# Questions and answers on a three-helix binder for an InsH-type transposase domain

What is the target? It is the Transposase InsH N-terminal domain-containing protein from an unclassified Methanosphaera, and the chain used here may be only one domain of it. Transposases are enzymes that move stretches of DNA.

Target sequence: MVLREDTIGQTFLLPTDIRTLIPEDHVCFFIEKLVNCVDFSEIDFQYVDTPGQKAYPAAMLVRIILLGTIYSIHSSRKLERIVRENIVFMYLAGFQTPVF

What is being improved? The starting point is a minibinder of 73 residues, built from three helices with a loose, acidic tail.

Starting binder sequence: NFGFFFFYFFKDPKSRKKWKKILMKILEKAAKKIKKKSKDDDDHGSSDKDIRMIKELMRRLERYFDDEEEDDD

Predicted starting complex, target first:
Amino acid sequence: MVLREDTIGQTFLLPTDIRTLIPEDHVCFFIEKLVNCVDFSEIDFQYVDTPGQKAYPAAMLVRIILLGTIYSIHSSRKLERIVRENIVFMYLAGFQTPVF
Amino acid sequence: NFGFFFFYFFKDPKSRKKWKKILMKILEKAAKKIKKKSKDDDDHGSSDKDIRMIKELMRRLERYFDDEEEDDD
Repeated sequence: MVLREDTIGQTFLLPTDIRTLIPEDHVCFFIEKLVNCVDFSEIDFQYVDTPGQKAYPAAMLVRIILLGTIYSIHSSRKLERIVRENIVFMYLAGFQTPVF
Repeated sequence: NFGFFFFYFFKDPKSRKKWKKILMKILEKAAKKIKKKSKDDDDHGSSDKDIRMIKELMRRLERYFDDEEEDDD
């Protein structure tokens, strides 16, 4: 048996299309397809009228919540953390991270 | 603030009730659209799998919205 080289710390280039890093059969693509079936225009209209910060798109929030449900993540704190750490959640968020 | 938006989804009772309705409606609409597409397409088994997953998501969301959110602090 031959060990693989340990490459921790080596620099590499990230692909421009992050989908190439996610297995093609990942449930996140089912979630994307499912949410794309729905017109969010009316929901976004009601949601955008909230005063304050610029609102996140409703479809984005729905995708994150649905994947979180599959992963049994229901805490808002845990969901916020995983969106920062997990490339699949980042993909479903459209790489929009919260502004502190 | 991203955490602030999840607070509205999970902790504020008015927003939580509103978004529960929105999520259930979204899943129902998606199931209907998939069922219509399978009628036009011979890939019947794949559509049944998708509908089962949607129903499972609905069950998990219903349970979640009935449960108290846990805090890790």

Where does it sit? It lies on a largely helical face of the target. Greasy residues such as the target's L34, F40, L61, V62, I64 and I65 form much of the surface, and the loops around T50 to G52 and S72 to S75 border it. The binder's helix 1 is rich in phenylalanine, helix 2 mixes greasy residues with lysines, and helix 3 reaches the target's F30, T69 and I70.

How far can the results be trusted? Every structure and every binding effect below is computed, not measured; the effects are plausible, but they remain predictions.

In each round, one or two replacements are made in the incumbent, the best design so far. Replacements always refer to the binder.

## 1. D73->Q

What happens when D73, the last residue of the binder's tail, becomes glutamine?

D73->Q is predicted to leave binding about unchanged, so the starting design remains the incumbent. The aspartate sits only at the fringe of the target's R77, and the glutamine finds no steady partner. Nearby, the binder's E69 loses a hydrogen bond to the target's S76. Little depended on this side chain, which probably explains the flat result.

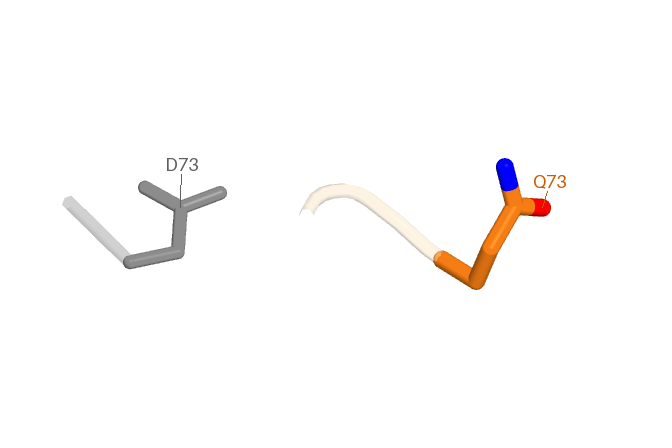
Close-up of D73->Q, with the old side chain in gray and the new one in orange, the old binder laid onto the new pose; no target residue (these would be blue) is close enough to be drawn. Only one of the repeated predictions is pictured each time, with dashes for its possible hydrogen bonds; the text counts only contacts that most of the models share.

## 2. F2->L

What does leucine do in place of F2, at the start of helix 1?

F2->L is predicted to boost binding by a large margin, and it becomes the incumbent. The phenylalanine lies against the target's Y56, M60, I64 and V83. Leucine keeps Y56 and M60, and the backbone at this position now hydrogen-bonds to Y56. Neighbors change too: the binder's F4 reaches the target's G52, and F5 reaches T50 and G52. The gain may come from this fuller use of the loop, though some contacts elsewhere are lost.

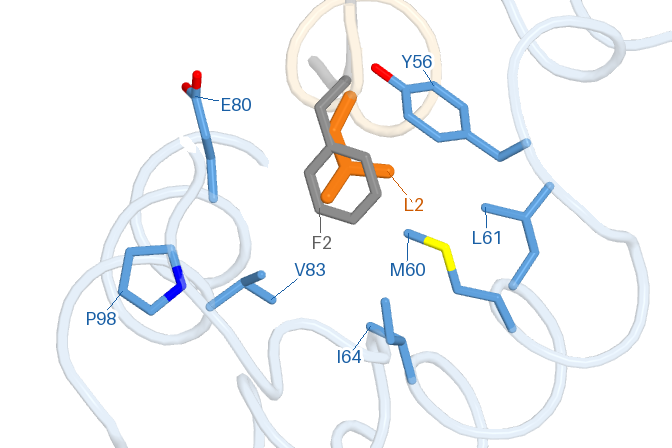
Close-up of F2->L beside the target's Y56, M60, L61, I64, E80, V83 and P98.

## 3. Y64->F + E70->A

Can helix 3 give up the hydroxyl of Y64 while the tail gives up the charge of E70?

Together, Y64->F + E70->A is predicted to destabilize the complex, and the incumbent stays. Y64 touches the target's G68, T69, I73 and H74 and hydrogen-bonds to the backbone of I73; phenylalanine keeps only H74. E70 pairs with the target's K78 through a salt bridge and also meets H74, whereas alanine holds nothing steadily. Each replacement removes a polar group that was in use, a likely cause, but the pair cannot be divided.

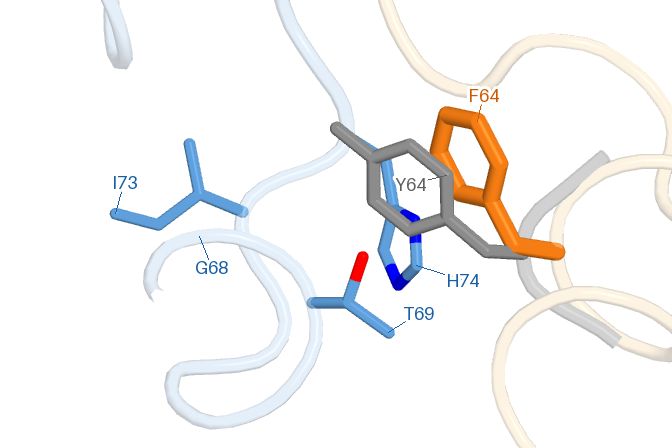
Close-up of Y64->F beside the target's G68, T69, I73 and H74.

## 4. F6->W + K18->L

What if F6 on helix 1 grows to tryptophan and K18 on helix 2 becomes leucine?

This pair is predicted to diminish binding greatly, so it is not carried forward. The tryptophan is well occupied, touching the target's L61, I64, I65, S76, L79 and F100, though it gives up E80 and V83. K18 hydrogen-bonds to the backbone of the target's Y47 and lies along Y47 and V48; leucine has no steady contact there. The whole binder also settles differently. Leucine cannot replace the lysine's hydrogen bond, which may matter, but neither replacement can be blamed alone.

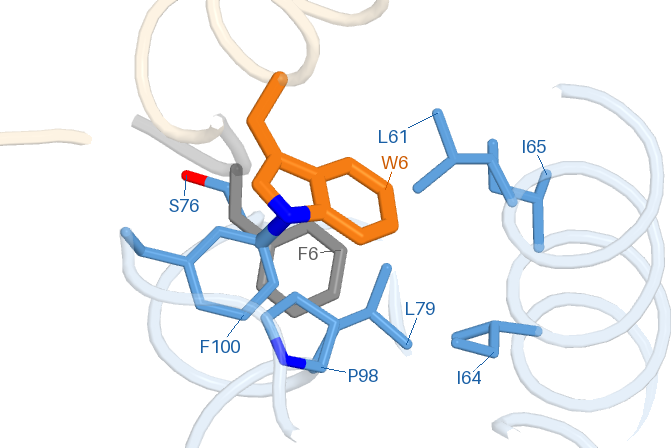
Close-up of F6->W beside the target's L61, I64, I65, S76, L79, P98 and F100.

## 5. L61->H + E70->W

How does the incumbent take histidine at L61 on helix 3, along with tryptophan at E70 in the tail?

L61->H + E70->W is predicted to destabilize the complex, and the incumbent holds its place. L61 rests on the target's L66 and T69, while histidine only grazes T69. The tryptophan covers the target's H74 and S75 but cannot form the salt bridge that E70 makes with K78. Losing that charge pairing is a plausible cost, as is a more polar side chain near L66; the round does not separate them.

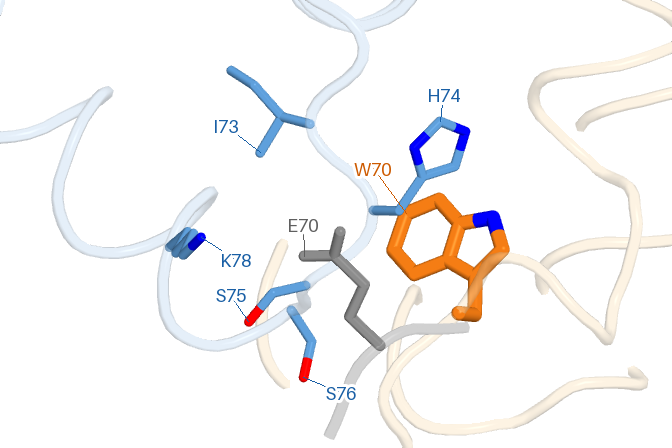
Close-up of E70->W beside the target's I73, H74, S75, S76 and K78.

## 6. L2->V + K18->F

Would valine serve at position 2, with phenylalanine at K18?

The two replacements are predicted to diminish binding by a wide margin, and the incumbent is retained. Valine keeps the backbone hydrogen bond to the target's Y56 but trades M60 for T97. Phenylalanine at 18 merely brushes Q46, losing the lysine's hydrogen bond to the backbone of Y47. The binder shifts, and F4 and F5 lose contacts with the target's T50, P51 and G52. An aromatic ring cannot do the lysine's polar work, one possible reason, though the valine is not cleared.

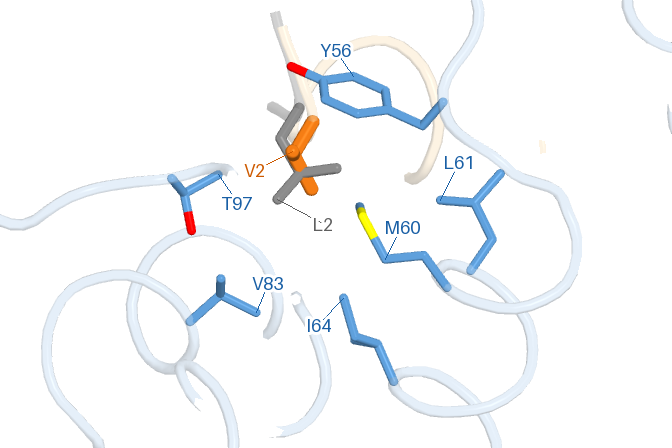
Close-up of L2->V beside the target's Y56, M60, L61, I64, V83 and T97.

## 7. F9->S

Does helix 1 need its phenylalanine at F9, or will serine do?

F9->S is predicted to destabilize the complex, so the incumbent continues. F9 rests on the target's I65, and serine reaches nothing steadily. The binder's F10 moves onto I65 instead, while F4 and F5 let go of parts of the T50 to G52 loop. Serine is small and polar, so it probably leaves a greasy spot poorly covered.

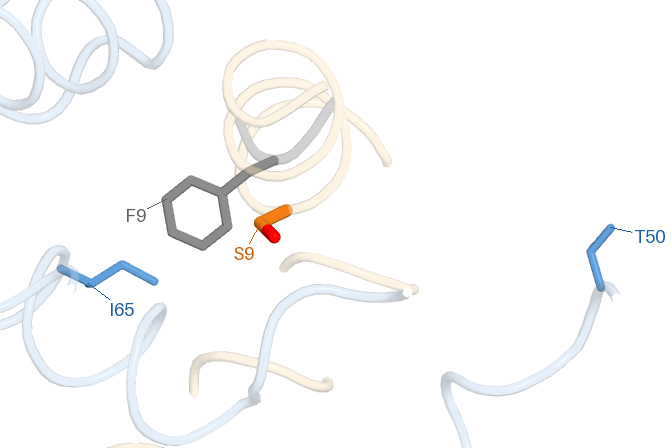
Close-up of F9->S beside the target's T50 and I65.

## 8. K18->E + L57->I

What follows when K18 on helix 2 becomes glutamate and L57 on helix 3 becomes isoleucine?

Binding is predicted to be strongly diminished by K18->E + L57->I, and the incumbent is unchanged. The isoleucine keeps the old contact with the target's I70. The glutamate has no steady contact, so the lysine's hydrogen bond to the backbone of Y47 and its cover of Y47 and V48 disappear, and the binder's placement changes. Reversing the charge at 18 looks the more disruptive step, but that is an inference from a pair.

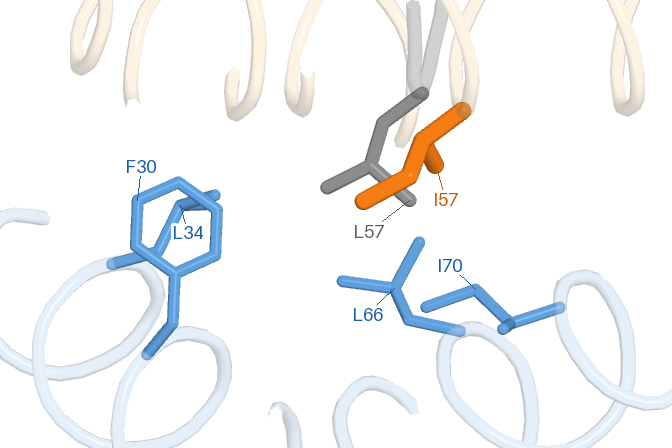
Close-up of L57->I beside the target's F30, L34, L66 and I70.

## 9. F10->M

Can methionine, flexible and greasy, stand in for F10 near the end of helix 1?

F10->M is predicted to destabilize the complex severely, and the incumbent goes forward as it was. F10 covers the target's H74, S75, S76 and L79, of which methionine keeps only S76. F4 and F5 also lose their hold on parts of the T50 to G52 loop, though F5 picks up Y56. The likeliest reason is simply the lost coverage.

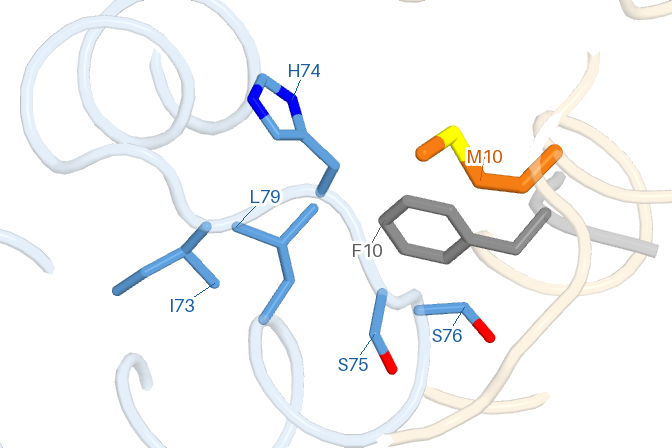
Close-up of F10->M beside the target's I73, H74, S75, S76 and L79.

## 10. I22->M + L27->D

What becomes of helix 2 when I22 turns to methionine and L27 to aspartate?

I22->M + L27->D is predicted to diminish binding drastically, leaving the incumbent in place. I22 sits against the target's I43, F45 and V48, and L27 against L34. With both replaced, the modelled binder no longer has a dependable position on the target, so new contacts cannot be read. A negative charge facing the greasy L34 is a likely contributor, but the methionine's share is unknown.

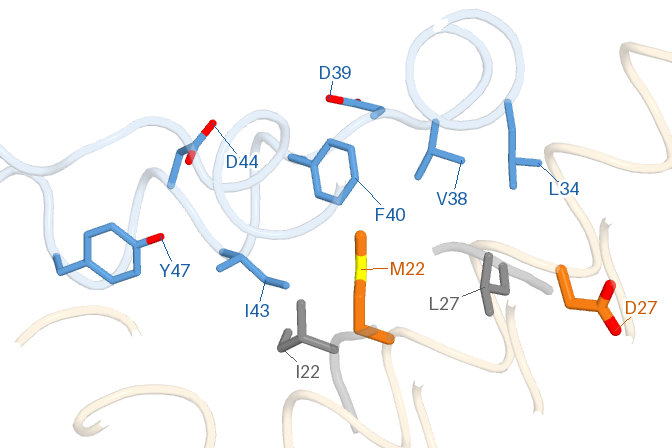
Close-up of I22->M and L27->D beside the target's L34, V38, D39, F40, I43, D44 and Y47.

## 11. F5->Y

Does F5 on helix 1 tolerate the extra hydroxyl of tyrosine?

F5->Y is predicted to destabilize the complex, and the incumbent remains. The phenylalanine touches the target's T50, G52, Q53, L61 and I65; the tyrosine meets only Y56, and the binder shifts as a whole. The added polar group probably sits poorly beside L61 and I65.

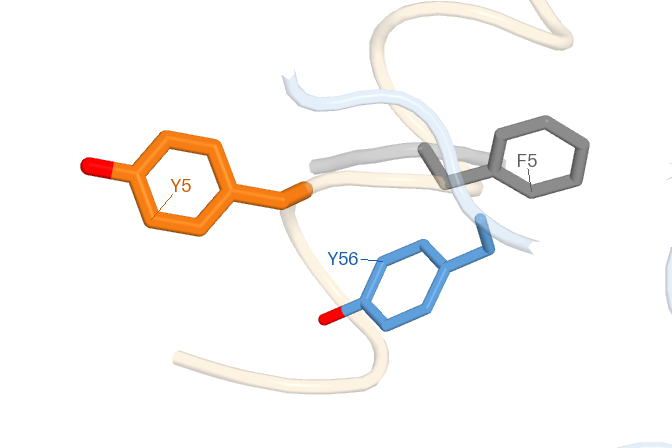
Close-up of F5->Y beside the target's Y56, the old binder laid onto the new pose.

## 12. W19->Q

Can glutamine take over from W19, the lone tryptophan of helix 2?

W19->Q is predicted to diminish binding, so the incumbent is kept. The tryptophan spans the target's F45, V48, Q53, L61, V62 and I65 and hydrogen-bonds to T50. Glutamine retains only F45. Being smaller and lacking an aromatic ring, it probably cannot cover so broad a greasy patch.

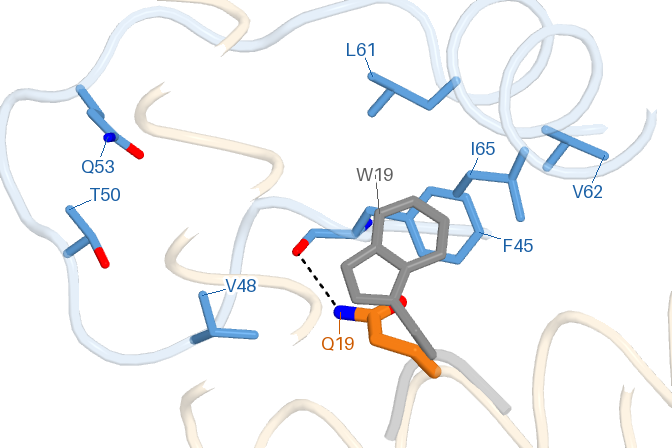
Close-up of W19->Q beside the target's F45, V48, T50, Q53, L61, V62 and I65.

## 13. L27->V

What if L27 on helix 2 is trimmed to valine?

L27->V is predicted to make almost no difference to binding, and the incumbent stays. Leucine rests on the target's L34; valine has only a light touch on L34 and L66. The binder's L23 adds contact with L66, while I54 loses L34. Valine is still greasy, which may be why the change costs so little.

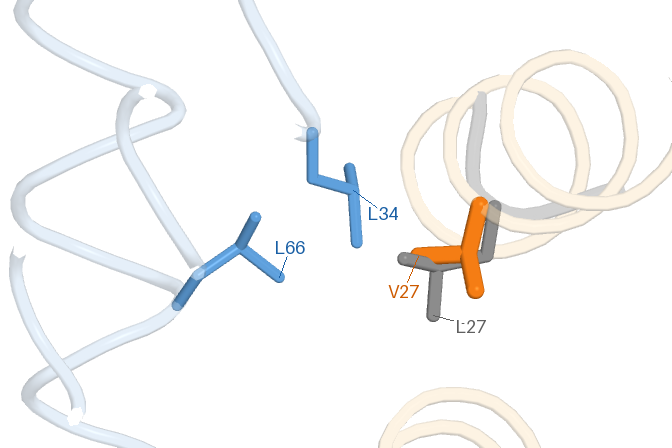
Close-up of L27->V beside the target's L34 and L66.

## 14. Y64->E

How does Y64 on helix 3 fare as glutamate, with nothing else altered?

Y64->E is predicted to destabilize the complex, and the incumbent is not displaced. Glutamate keeps the target's H74 but loses G68, T69, I73 and the tyrosine's hydrogen bond to the backbone of I73. It brings a charge and no ring, so it probably replaces neither the tyrosine's surface nor its bonding.

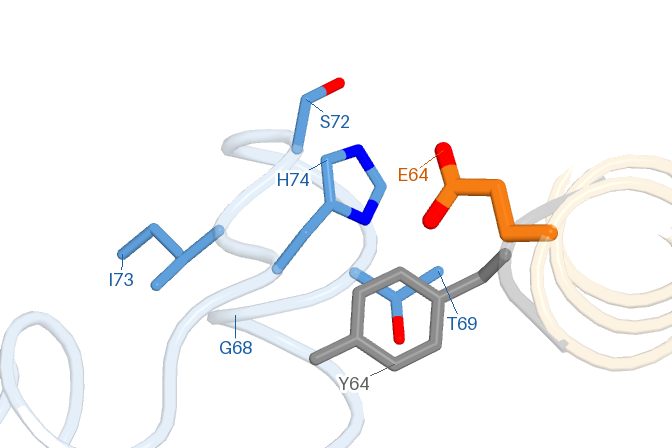
Close-up of Y64->E beside the target's G68, T69, S72, I73 and H74.

## 15. F5->N

And if F5 becomes asparagine, short and fully polar?

F5->N is predicted to destabilize the complex by a large margin, and the incumbent persists. All of the phenylalanine's contacts, with the target's T50, G52, Q53, L61 and I65, vanish without a steady substitute. The binder shifts, and the backbone hydrogen bond from L2 to Y56 goes too. A small polar side chain is probably a poor match for L61 and I65.

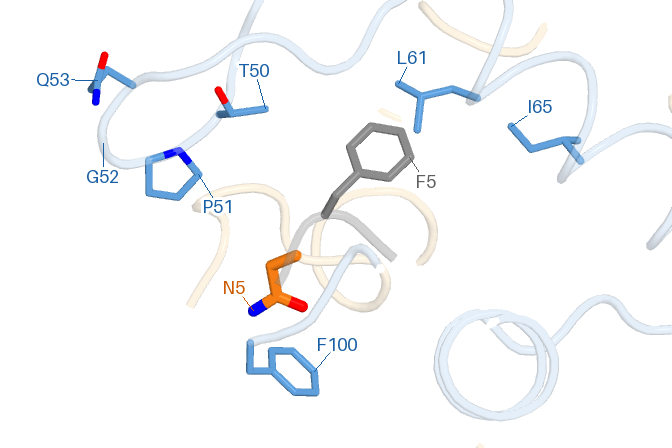
Close-up of F5->N beside the target's T50, P51, G52, Q53, L61, I65 and F100.

## 16. N1->S + R60->H

What do serine at N1, the first residue, and histidine at R60 on helix 3 do together?

N1->S + R60->H is predicted to boost binding, and the pair becomes the incumbent. Position 1 lies only at the edge of the target's Y56 before and after. At position 60, the arginine's hydrogen bond to the backbone of I70 gives way to one from histidine to the backbone of T69, with added contact on T69. Elsewhere, the binder's F10 gains I73 and L23 gains L66, while W19 loses L61. These modest exchanges do not clearly explain the gain, nor which replacement earns it.

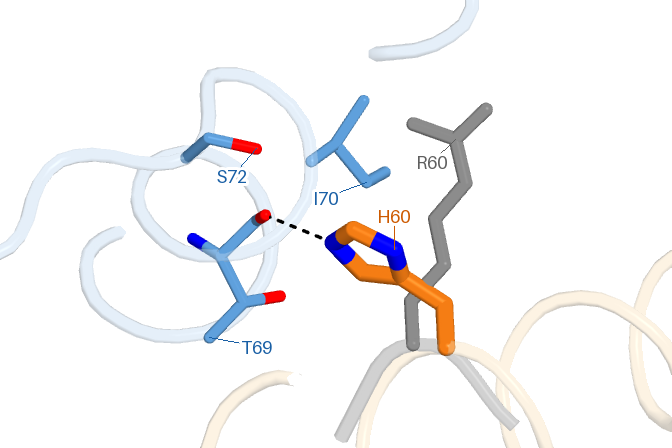
Close-up of R60->H beside the target's T69, I70 and S72.

## 17. F10->L + R52->A

Does F10 accept leucine, with R52 on helix 3 cut back to alanine?

F10->L + R52->A is predicted to leave binding essentially level, so the incumbent is not replaced. Leucine keeps the target's H74, S75 and S76 but gives up I73 and L79. Position 52 has no steady contact either way. Leucine probably suffices because it holds most of the patch, where methionine in round 9 held only S76.

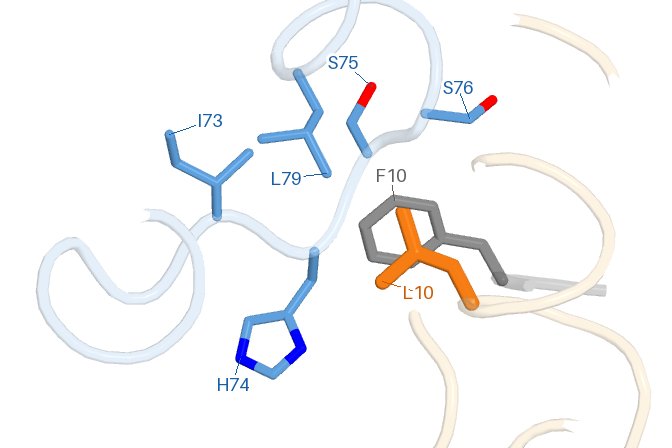
Close-up of F10->L beside the target's I73, H74, S75, S76 and L79.

## Which design stands at the end?

The best design is the one from round 16. It carries F2->L, N1->S and R60->H, and is predicted to bind far better than the starting design.

Final binder sequence: SLGFFFFYFFKDPKSRKKWKKILMKILEKAAKKIKKKSKDDDDHGSSDKDIRMIKELMRHLERYFDDEEEDDD

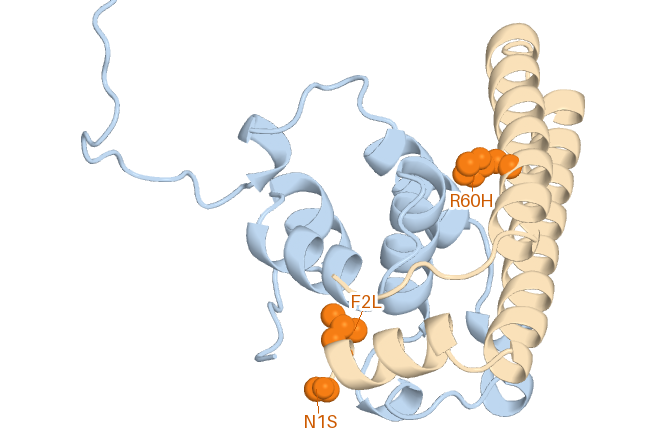
The whole final complex, with the target in pale blue, the binder in pale orange and the side chains that differ from the start as orange spheres.

## What does this target want from a binder?

The predictions favor a greasy helix 1. Position 5 wants phenylalanine: even tyrosine costs binding, and asparagine costs more. Position 9 also favors phenylalanine over serine. Position 10 needs a side chain that covers H74 to S76; phenylalanine does, and leucine appears to, but methionine does not. At position 2, leucine is favored over phenylalanine, while valine remains unresolved because it was paired.

On helix 2, W19 should stay broad and aromatic over the target's F45, V48 and V62. L27 can shrink to valine, but a charge there is a risk. K18 probably deserves to stay lysine, for its bond to the backbone of Y47: leucine, phenylalanine and glutamate all came with large predicted losses, though always beside a second replacement.

On helix 3, Y64 is best left as tyrosine, touching T69 and I73 and bonding to the backbone of I73. Histidine at 60 is promising but not isolated. In the tail, E70 probably earns its place by pairing with the target's K78, again on paired evidence, while D73 seems free to vary.

What should be avoided? Above all, small or polar side chains where helices 1 and 2 meet the target's greasy surface, and changes that give up a hydrogen bond or salt bridge without replacing it.